# Designing a nanobody against a DUF2508 family protein

The target is a bacterial DUF2508 family protein.

Target sequence: MFGKKKNPATYDEKYLLQELMMTKKAMYTAYSNLDNVTDPDLIDCYIYQLNSEQKRYNYLLAKAKESQLSASEF

Starting nanobody, numbered sequentially along the chain: QVQLVESGGGLVQAGGSLRLSCAASGYTSSIRWYGWFRQAPGKEREGVAAMNVKDDRTLYADSVKGRFTISRDKGKNTVYLQMDSLKPEDTATYYCAAILLDSSGTVILQWGQGTQVTVSS

All structures and outcomes here are model predictions, with no experimental check.

## Variant 1

In the nanobody's CDR3, valine goes in place of Leu101, which lies against target Tyr31, and leucine in place of Thr106, which only grazes target Lys24 and Tyr57.

Predicted affinity increases, and this becomes the working design. Val101 keeps the Tyr31 contact, Leu106 settles against Lys24 and Tyr57, and nanobody Ser104 adds a hydrogen bond to Lys24. Leucine's longer nonpolar reach plausibly helps, though neither mutation is tested alone.

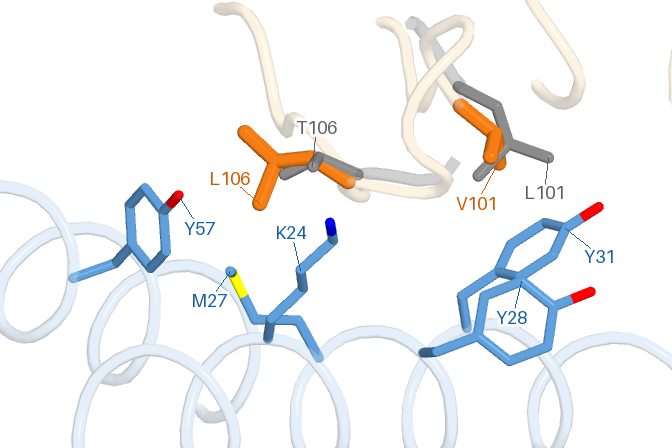
Positions 101 and 106 near target Lys24, Tyr31 and Tyr57, with old side chains gray, new ones orange and target residues blue. These views use one predicted model apiece and draw its polar contacts as dashes; the text counts only contacts that most of the models share.

## Variant 2

This variant puts isoleucine in place of Leu59 in CDR2, and leucine in place of Val107 and serine in place of Leu109 in CDR3. On the target, Leu59 touches Thr38 and Ile43, while Val107 touches Met27, Tyr28 and Tyr31. Leu109 rests on Ile47, Leu50 and Asn51 and makes a backbone hydrogen bond to Gln54.

The result is a large predicted loss. No reliable pose emerges, so there are no new contacts to read. Serine probably leaves a hydrophobic patch uncovered, but the other mutations may contribute.

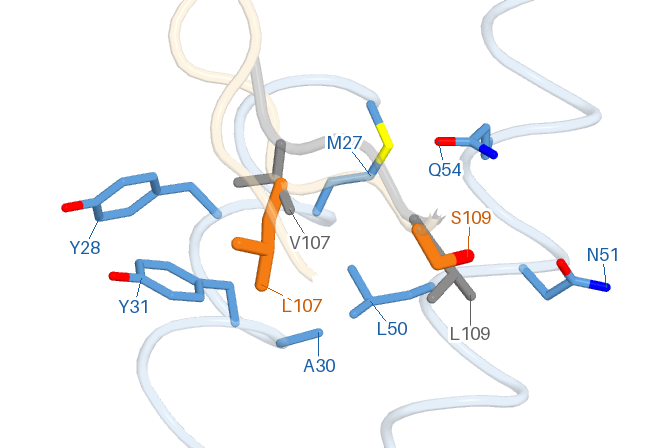
Leucine at 107 and serine at 109, overlaid on the working design's pose near target Tyr28, Tyr31 and Leu50.

## Variant 3

Tyrosine goes in place of Trp33, a CDR1 residue touching target Tyr31 and Leu34, and methionine in place of Leu109, beside target Ile47, Leu50 and Asn51.

The variant ranks lower. Tyr33 keeps its packing and adds hydrogen bonds to target Asp35, but Met109 gives up Asn51 and nanobody Ile99 loses target Ile47. The new hydrogen bonds may not make up for altered packing along this helix.

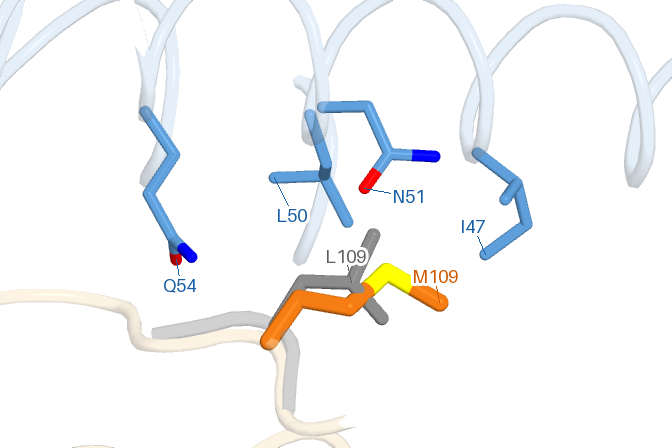
Methionine in place of Leu109, beside target Ile47, Leu50, Asn51 and Gln54.

## Variant 4

CDR3 takes serine in place of Gly105, aspartate in place of Leu106 and asparagine in place of Leu109. Gly105 brushes target Lys24 and Tyr28, Leu106 leans on target Lys24 and Tyr57, and Leu109 covers the patch around target Leu50.

Predicted affinity decreases sharply, and the model cannot place the nanobody with confidence. Making both leucines polar likely removes too much hydrophobic contact, even though aspartate could in principle pair with Lys24.

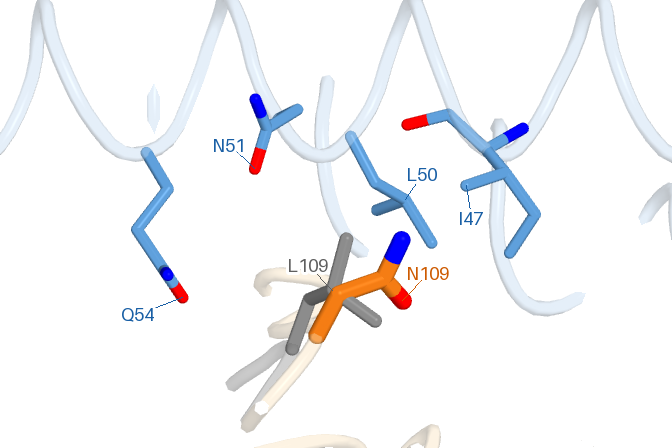
Asparagine at 109, superimposed on the working design's pose near target Ile47, Leu50, Asn51 and Gln54.

## Variant 5

Here histidine stands in place of Leu59, which contacts target Thr38 and Ile43, and leucine in place of Ile99, a CDR3 residue on target Ile47 and Leu50.

The ranking is essentially unchanged, so the working design stays. His59 keeps its packing and hydrogen bonds to the Thr38 backbone. Leu99 trades Ile47 for Tyr31, and nanobody Leu109 loses target Leu50. These shifts may simply cancel.

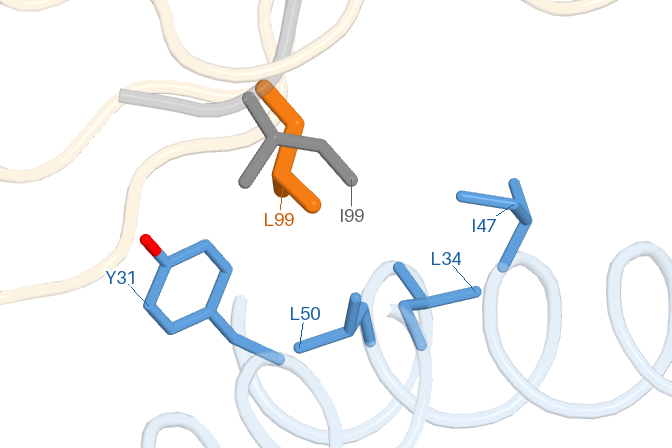
Leucine in place of Ile99, among target Tyr31, Leu34, Ile47 and Leu50.

## Variant 6

The only mutation is lysine in place of Arg57, a CDR2 residue that hydrogen bonds to the backbone of target Asp35.

This brings a predicted gain and is carried forward. Lys57 itself only skims target Val37 and Thr38. Elsewhere, nanobody Trp33 picks up target Ile43 and Ile47, and framework Phe37 picks up Ile43, although Ile99 loses Ile47. The benefit seems indirect: dropping the bulky guanidinium group may let the aromatic residues seat better.

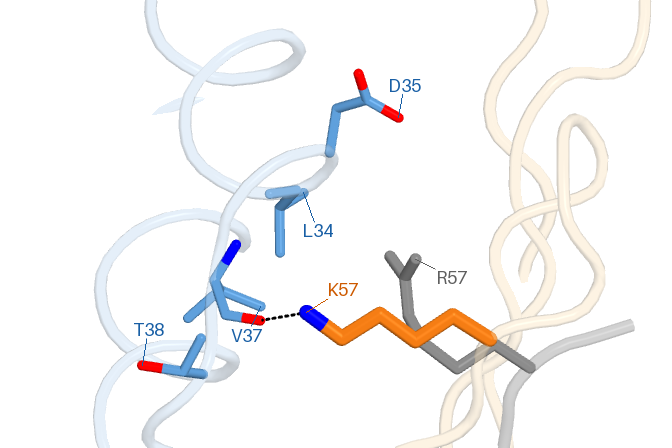
Lysine in place of Arg57, near target Leu34, Asp35, Val37 and Thr38.

## Variant 7

Valine goes in place of Gly105, at the fringe of target Lys24 and Tyr28, and threonine in place of Leu109, on target Ile47, Leu50 and Asn51.

The predicted effect is strongly negative, with no dependable pose. Threonine is shorter and more polar than leucine, and valine may strain a turn that suits glycine. Either could be responsible.

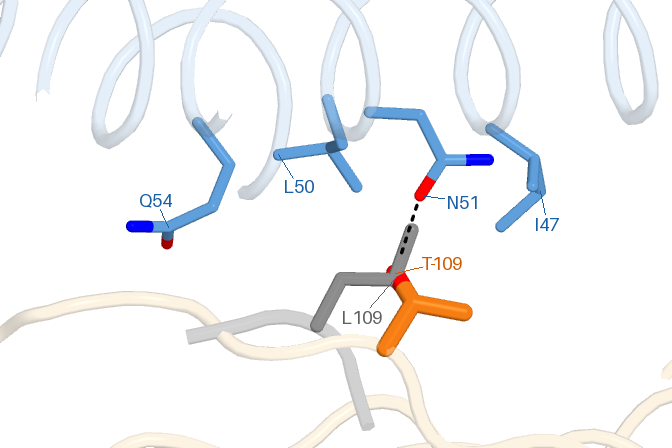
Threonine in place of Leu109, with target Ile47, Leu50, Asn51 and Gln54.

## Variant 8

This variant has valine in place of Arg32 in CDR1 and aspartate in place of Val101 in CDR3. Both old residues lie against target Tyr31.

Predicted affinity holds about level, and neither mutation is kept. Val32 still meets Tyr31, while Asp101 just grazes target Tyr28. Nanobody Leu106 gains target Met27, but Trp33, Ser104 and Val107 each give up some contact. Tolerance of a charge suggests that position 101 is peripheral.

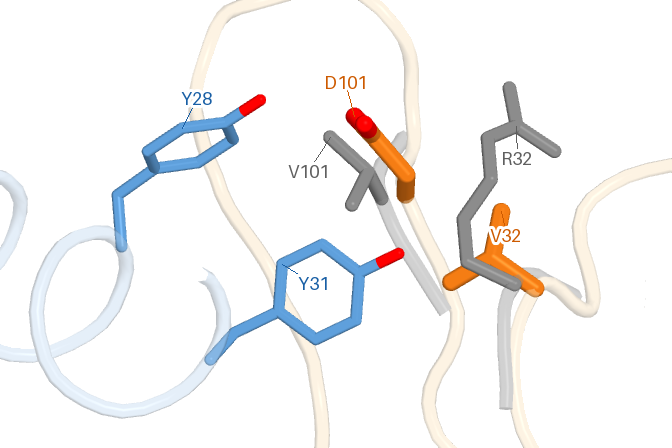
Valine at 32 and aspartate at 101, beside target Tyr28 and Tyr31.

## Variant 9

Histidine goes in place of Leu109, which packs against target Ile47, Leu50 and Asn51 and bonds through its backbone to Gln54.

The variant ranks far lower and yields no trustworthy pose. This time the mutation is isolated, so changing position 109 is enough to disrupt the modelled complex. A flat, polar ring is probably a poor match for the aliphatic surface of Ile47 and Leu50.

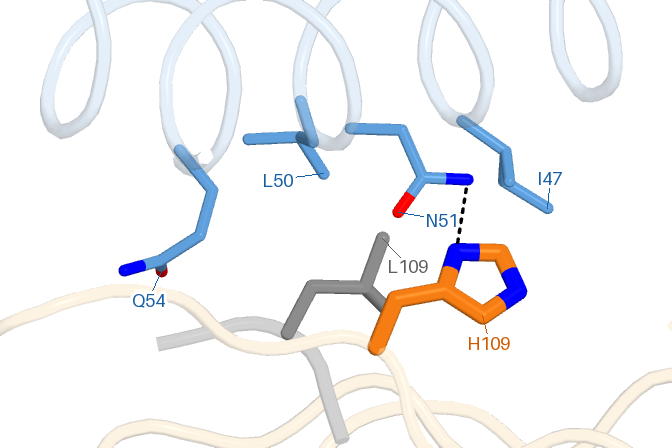
Histidine in place of Leu109, with target Ile47, Leu50, Asn51 and Gln54.

## Variant 10

The mutations are phenylalanine in place of Trp33, isoleucine in place of Asn52 in CDR2, and valine in place of Ile99. On the target, Trp33 touches Leu34, Ile43 and Ile47, Asn52 hydrogen bonds to Asp35, and Ile99 touches Tyr31 and Leu50.

The predicted effect is positive, and all three join the working design. Phe33 holds Leu34 and Ile43, Val99 meets Leu34 and Leu50, and Ile52 rests against Asp35. Nanobody Lys54 now engages target Asp35 and hydrogen bonds to Asn36, while Ser104 and Val107 lose some contact. Smaller side chains at 33 and 99 may fit more closely around Leu34, with Lys54 taking over the polar role, but the contributions cannot be separated.

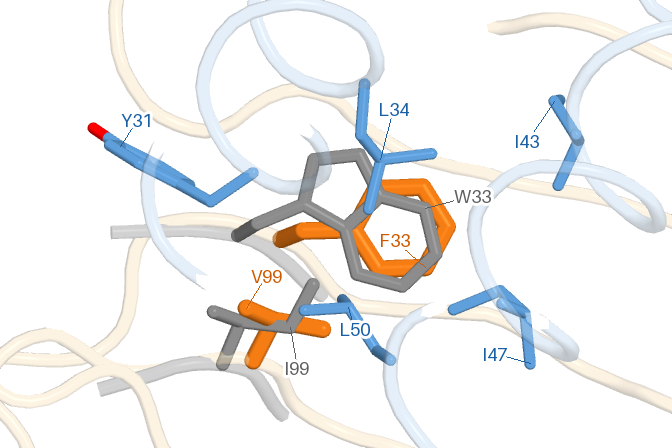
Phenylalanine at 33 and valine at 99, near target Leu34, Ile43, Ile47 and Leu50.

## Variant 11

Tyrosine goes in place of Phe33, isoleucine in place of Leu59 and leucine in place of Ser104. Phe33 touches target Leu34 and Ile43, Leu59 spans target Val37, Thr38, Pro40 and Ile43, and the Ser104 backbone bonds to target Lys24.

A predicted loss follows. Tyr33 swaps Ile43 for Ile47, Ile59 loses Thr38, and Leu104 retains the backbone bond without adding packing. The added hydroxyl at 33 or the earlier branching at 59 could be spoiling the fit around Ile43.

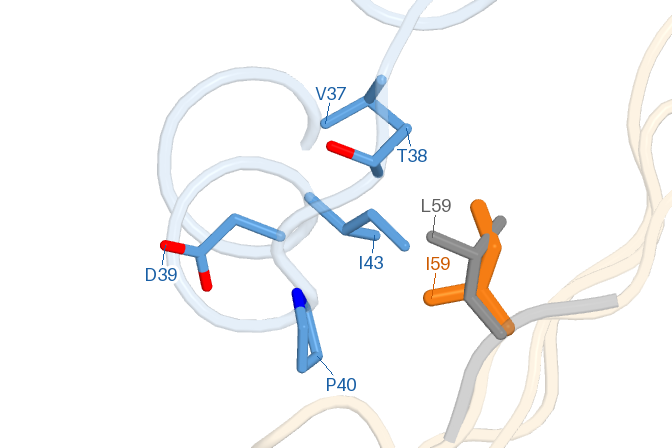
Isoleucine in place of Leu59, beside target residues Val37 through Pro40 and Ile43.

## Variant 12

The nanobody gets isoleucine in place of Val101, next to target Tyr31.

There is no appreciable predicted change, and valine stays. Ile101 makes the same contact, so its extra carbon apparently finds nothing useful to cover.

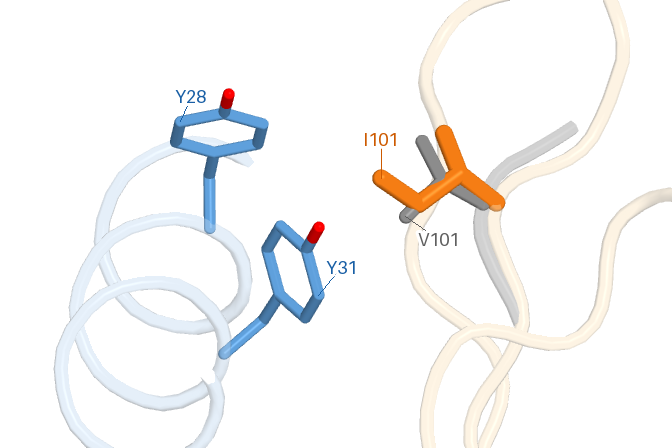
Isoleucine in place of Val101, near target Tyr28 and Tyr31.

## Variant 13

Asparagine goes both in place of Lys54 and in place of Leu109. Lys54, in CDR2, forms a salt bridge with target Asp35 and a hydrogen bond with Asn36. Leu109 sits on target Ile47, Leu50 and Asn51.

Predicted affinity decreases. Asn54 has no lasting contact, and Asn109 retains only Leu50, which nanobody Val107 now also reaches. Lost charge pairing and reduced hydrophobic cover probably both matter. A pose survives, so asparagine at 109 does not necessarily undo the complex.

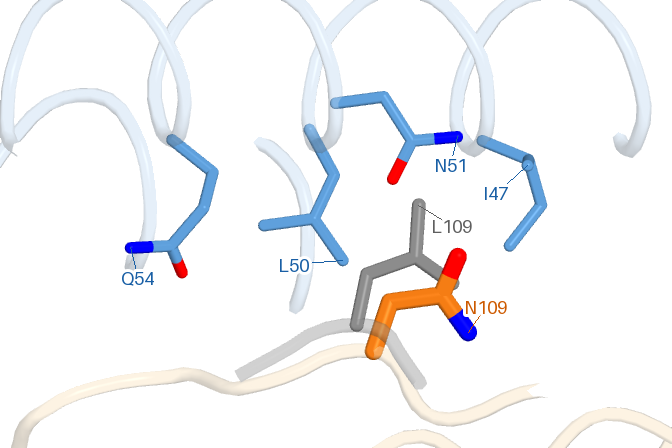
Asparagine in place of Leu109, near target Ile47, Leu50, Asn51 and Gln54.

## Variant 14

This one places leucine in place of Arg32, which lies against target Tyr31.

It ranks lower. Leu32 still touches Tyr31, but nanobody Phe33 shifts from target Ile43 to Ile47, and Val99 loses target Leu34. Disturbed neighboring packing may be the cost. The contacts do not explain why valine was tolerated here in variant 8, which had a different background and a second mutation.

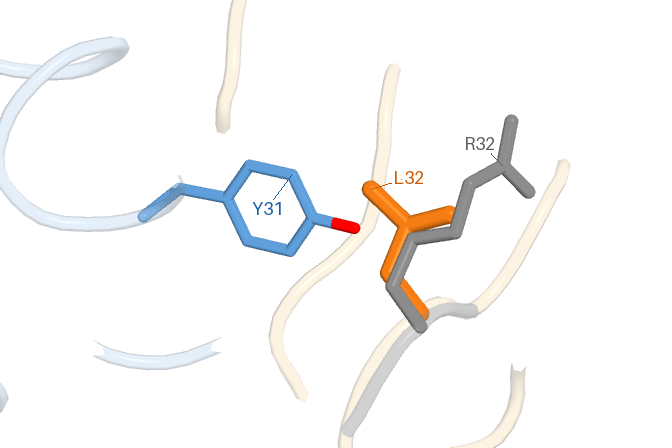
Leucine in place of Arg32, beside target Tyr31.

## Variant 15

Isoleucine goes in place of Leu106, on target Lys24 and Tyr57, and asparagine in place of Leu109, on target Ile47, Leu50 and Asn51.

The predicted effect is negative. Ile106 keeps the same partners, whereas Asn109 exchanges its packing and its Gln54 bond for a hydrogen bond to Asn51. Nanobody Val107 gains target Leu50, and framework Arg45 loses its backbone bond to target Tyr48. Position 109 is the likelier cause, since a polar contact does little to cover that patch.

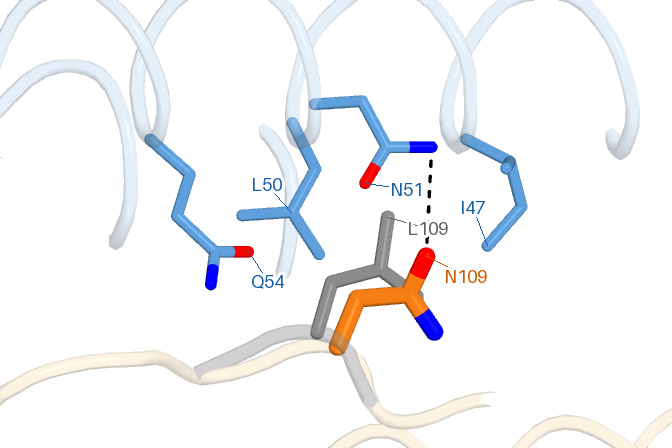
Asparagine at position 109, with target Ile47, Leu50, Asn51 and Gln54.

## Variant 16

Valine goes in place of Ile108, a CDR3 residue only lightly in contact with target Gln54.

The ranking stays about even, and the mutation is not kept. Val108 is just as marginal, suggesting that this side chain does little at the interface.

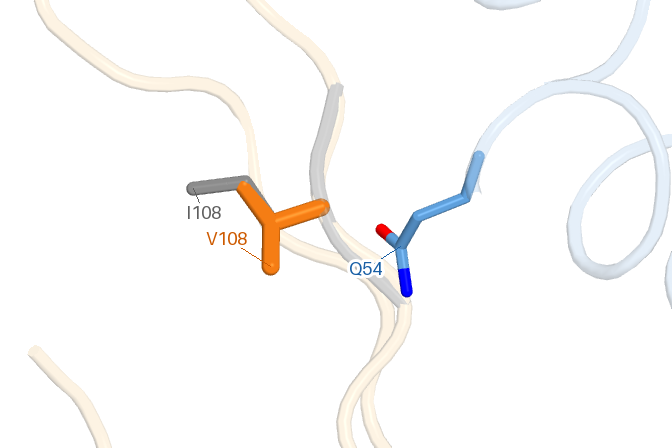
Valine in place of Ile108, near target Gln54.

## Variant 17

The mutation is glutamine in place of Val107, which nestles among target Met27, Tyr28 and Tyr31.

The outcome is a predicted loss. Gln107 keeps both tyrosines and hydrogen bonds to the Tyr28 backbone, but leaves Met27. Nanobody Leu106 picks up Met27 and Phe33 gains target Ile47, while Val99 loses target Leu34 and Ser104 its backbone bond to target Lys24. A longer, polar side chain seems to unsettle the loop.

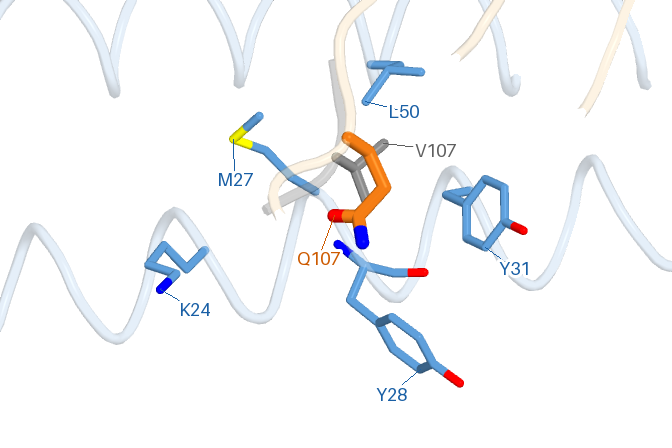
Glutamine in place of Val107, among target Lys24, Met27, Tyr28, Tyr31 and Leu50.

## The final design

The best design is variant 10, which includes the mutations from variants 1 and 6. It differs from the start by Phe33, Ile52, Lys57, Val99, Val101 and Leu106, ranks far higher and has a confidently predicted interface.

Final sequence: QVQLVESGGGLVQAGGSLRLSCAASGYTSSIRFYGWFRQAPGKEREGVAAMIVKDDKTLYADSVKGRFTISRDKGKNTVYLQMDSLKPEDTATYYCAAVLVDSSGLVILQWGQGTQVTVSS

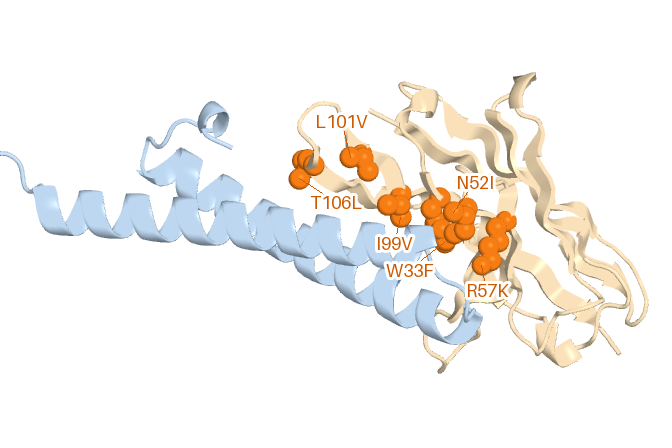
The whole final complex, with the target pale blue, the nanobody pale orange and the mutated side chains as orange spheres.

## What this target wants from a binder

The predictions favor well-fitted nonpolar side chains along the target's helices. The clearest case is leucine at nanobody position 109, covering target Ile47, Leu50 and Asn51. Every variant replacing it ranks lower, though only histidine is tested alone. Valine at 107 suits the target's Met27, Tyr28 and Tyr31 cluster. With less certainty about individual contributions, the predictions also favor Phe33 and Val99 around target Leu34, Leu59 near target Ile43, and Leu106 against target Lys24 and Tyr57.

At the target loop around Asp35 to Thr38, lysine is preferred to arginine at nanobody position 57, and Lys54 supplies a salt bridge beside Ile52. Arg32 is worth keeping against target Tyr31. Framework Phe37 and Trp111 rest on target Ile47, and the backbones of nanobody Arg45 and Gly47 bond to target Tyr48 and Asp44, though none of these is varied.

Positions 101 and 108 appear to accept conservative changes. The predictions argue against polar residues at 109, glutamine at 107, leucine at 32, and generally against trading hydrophobic packing for an extra hydrogen bond.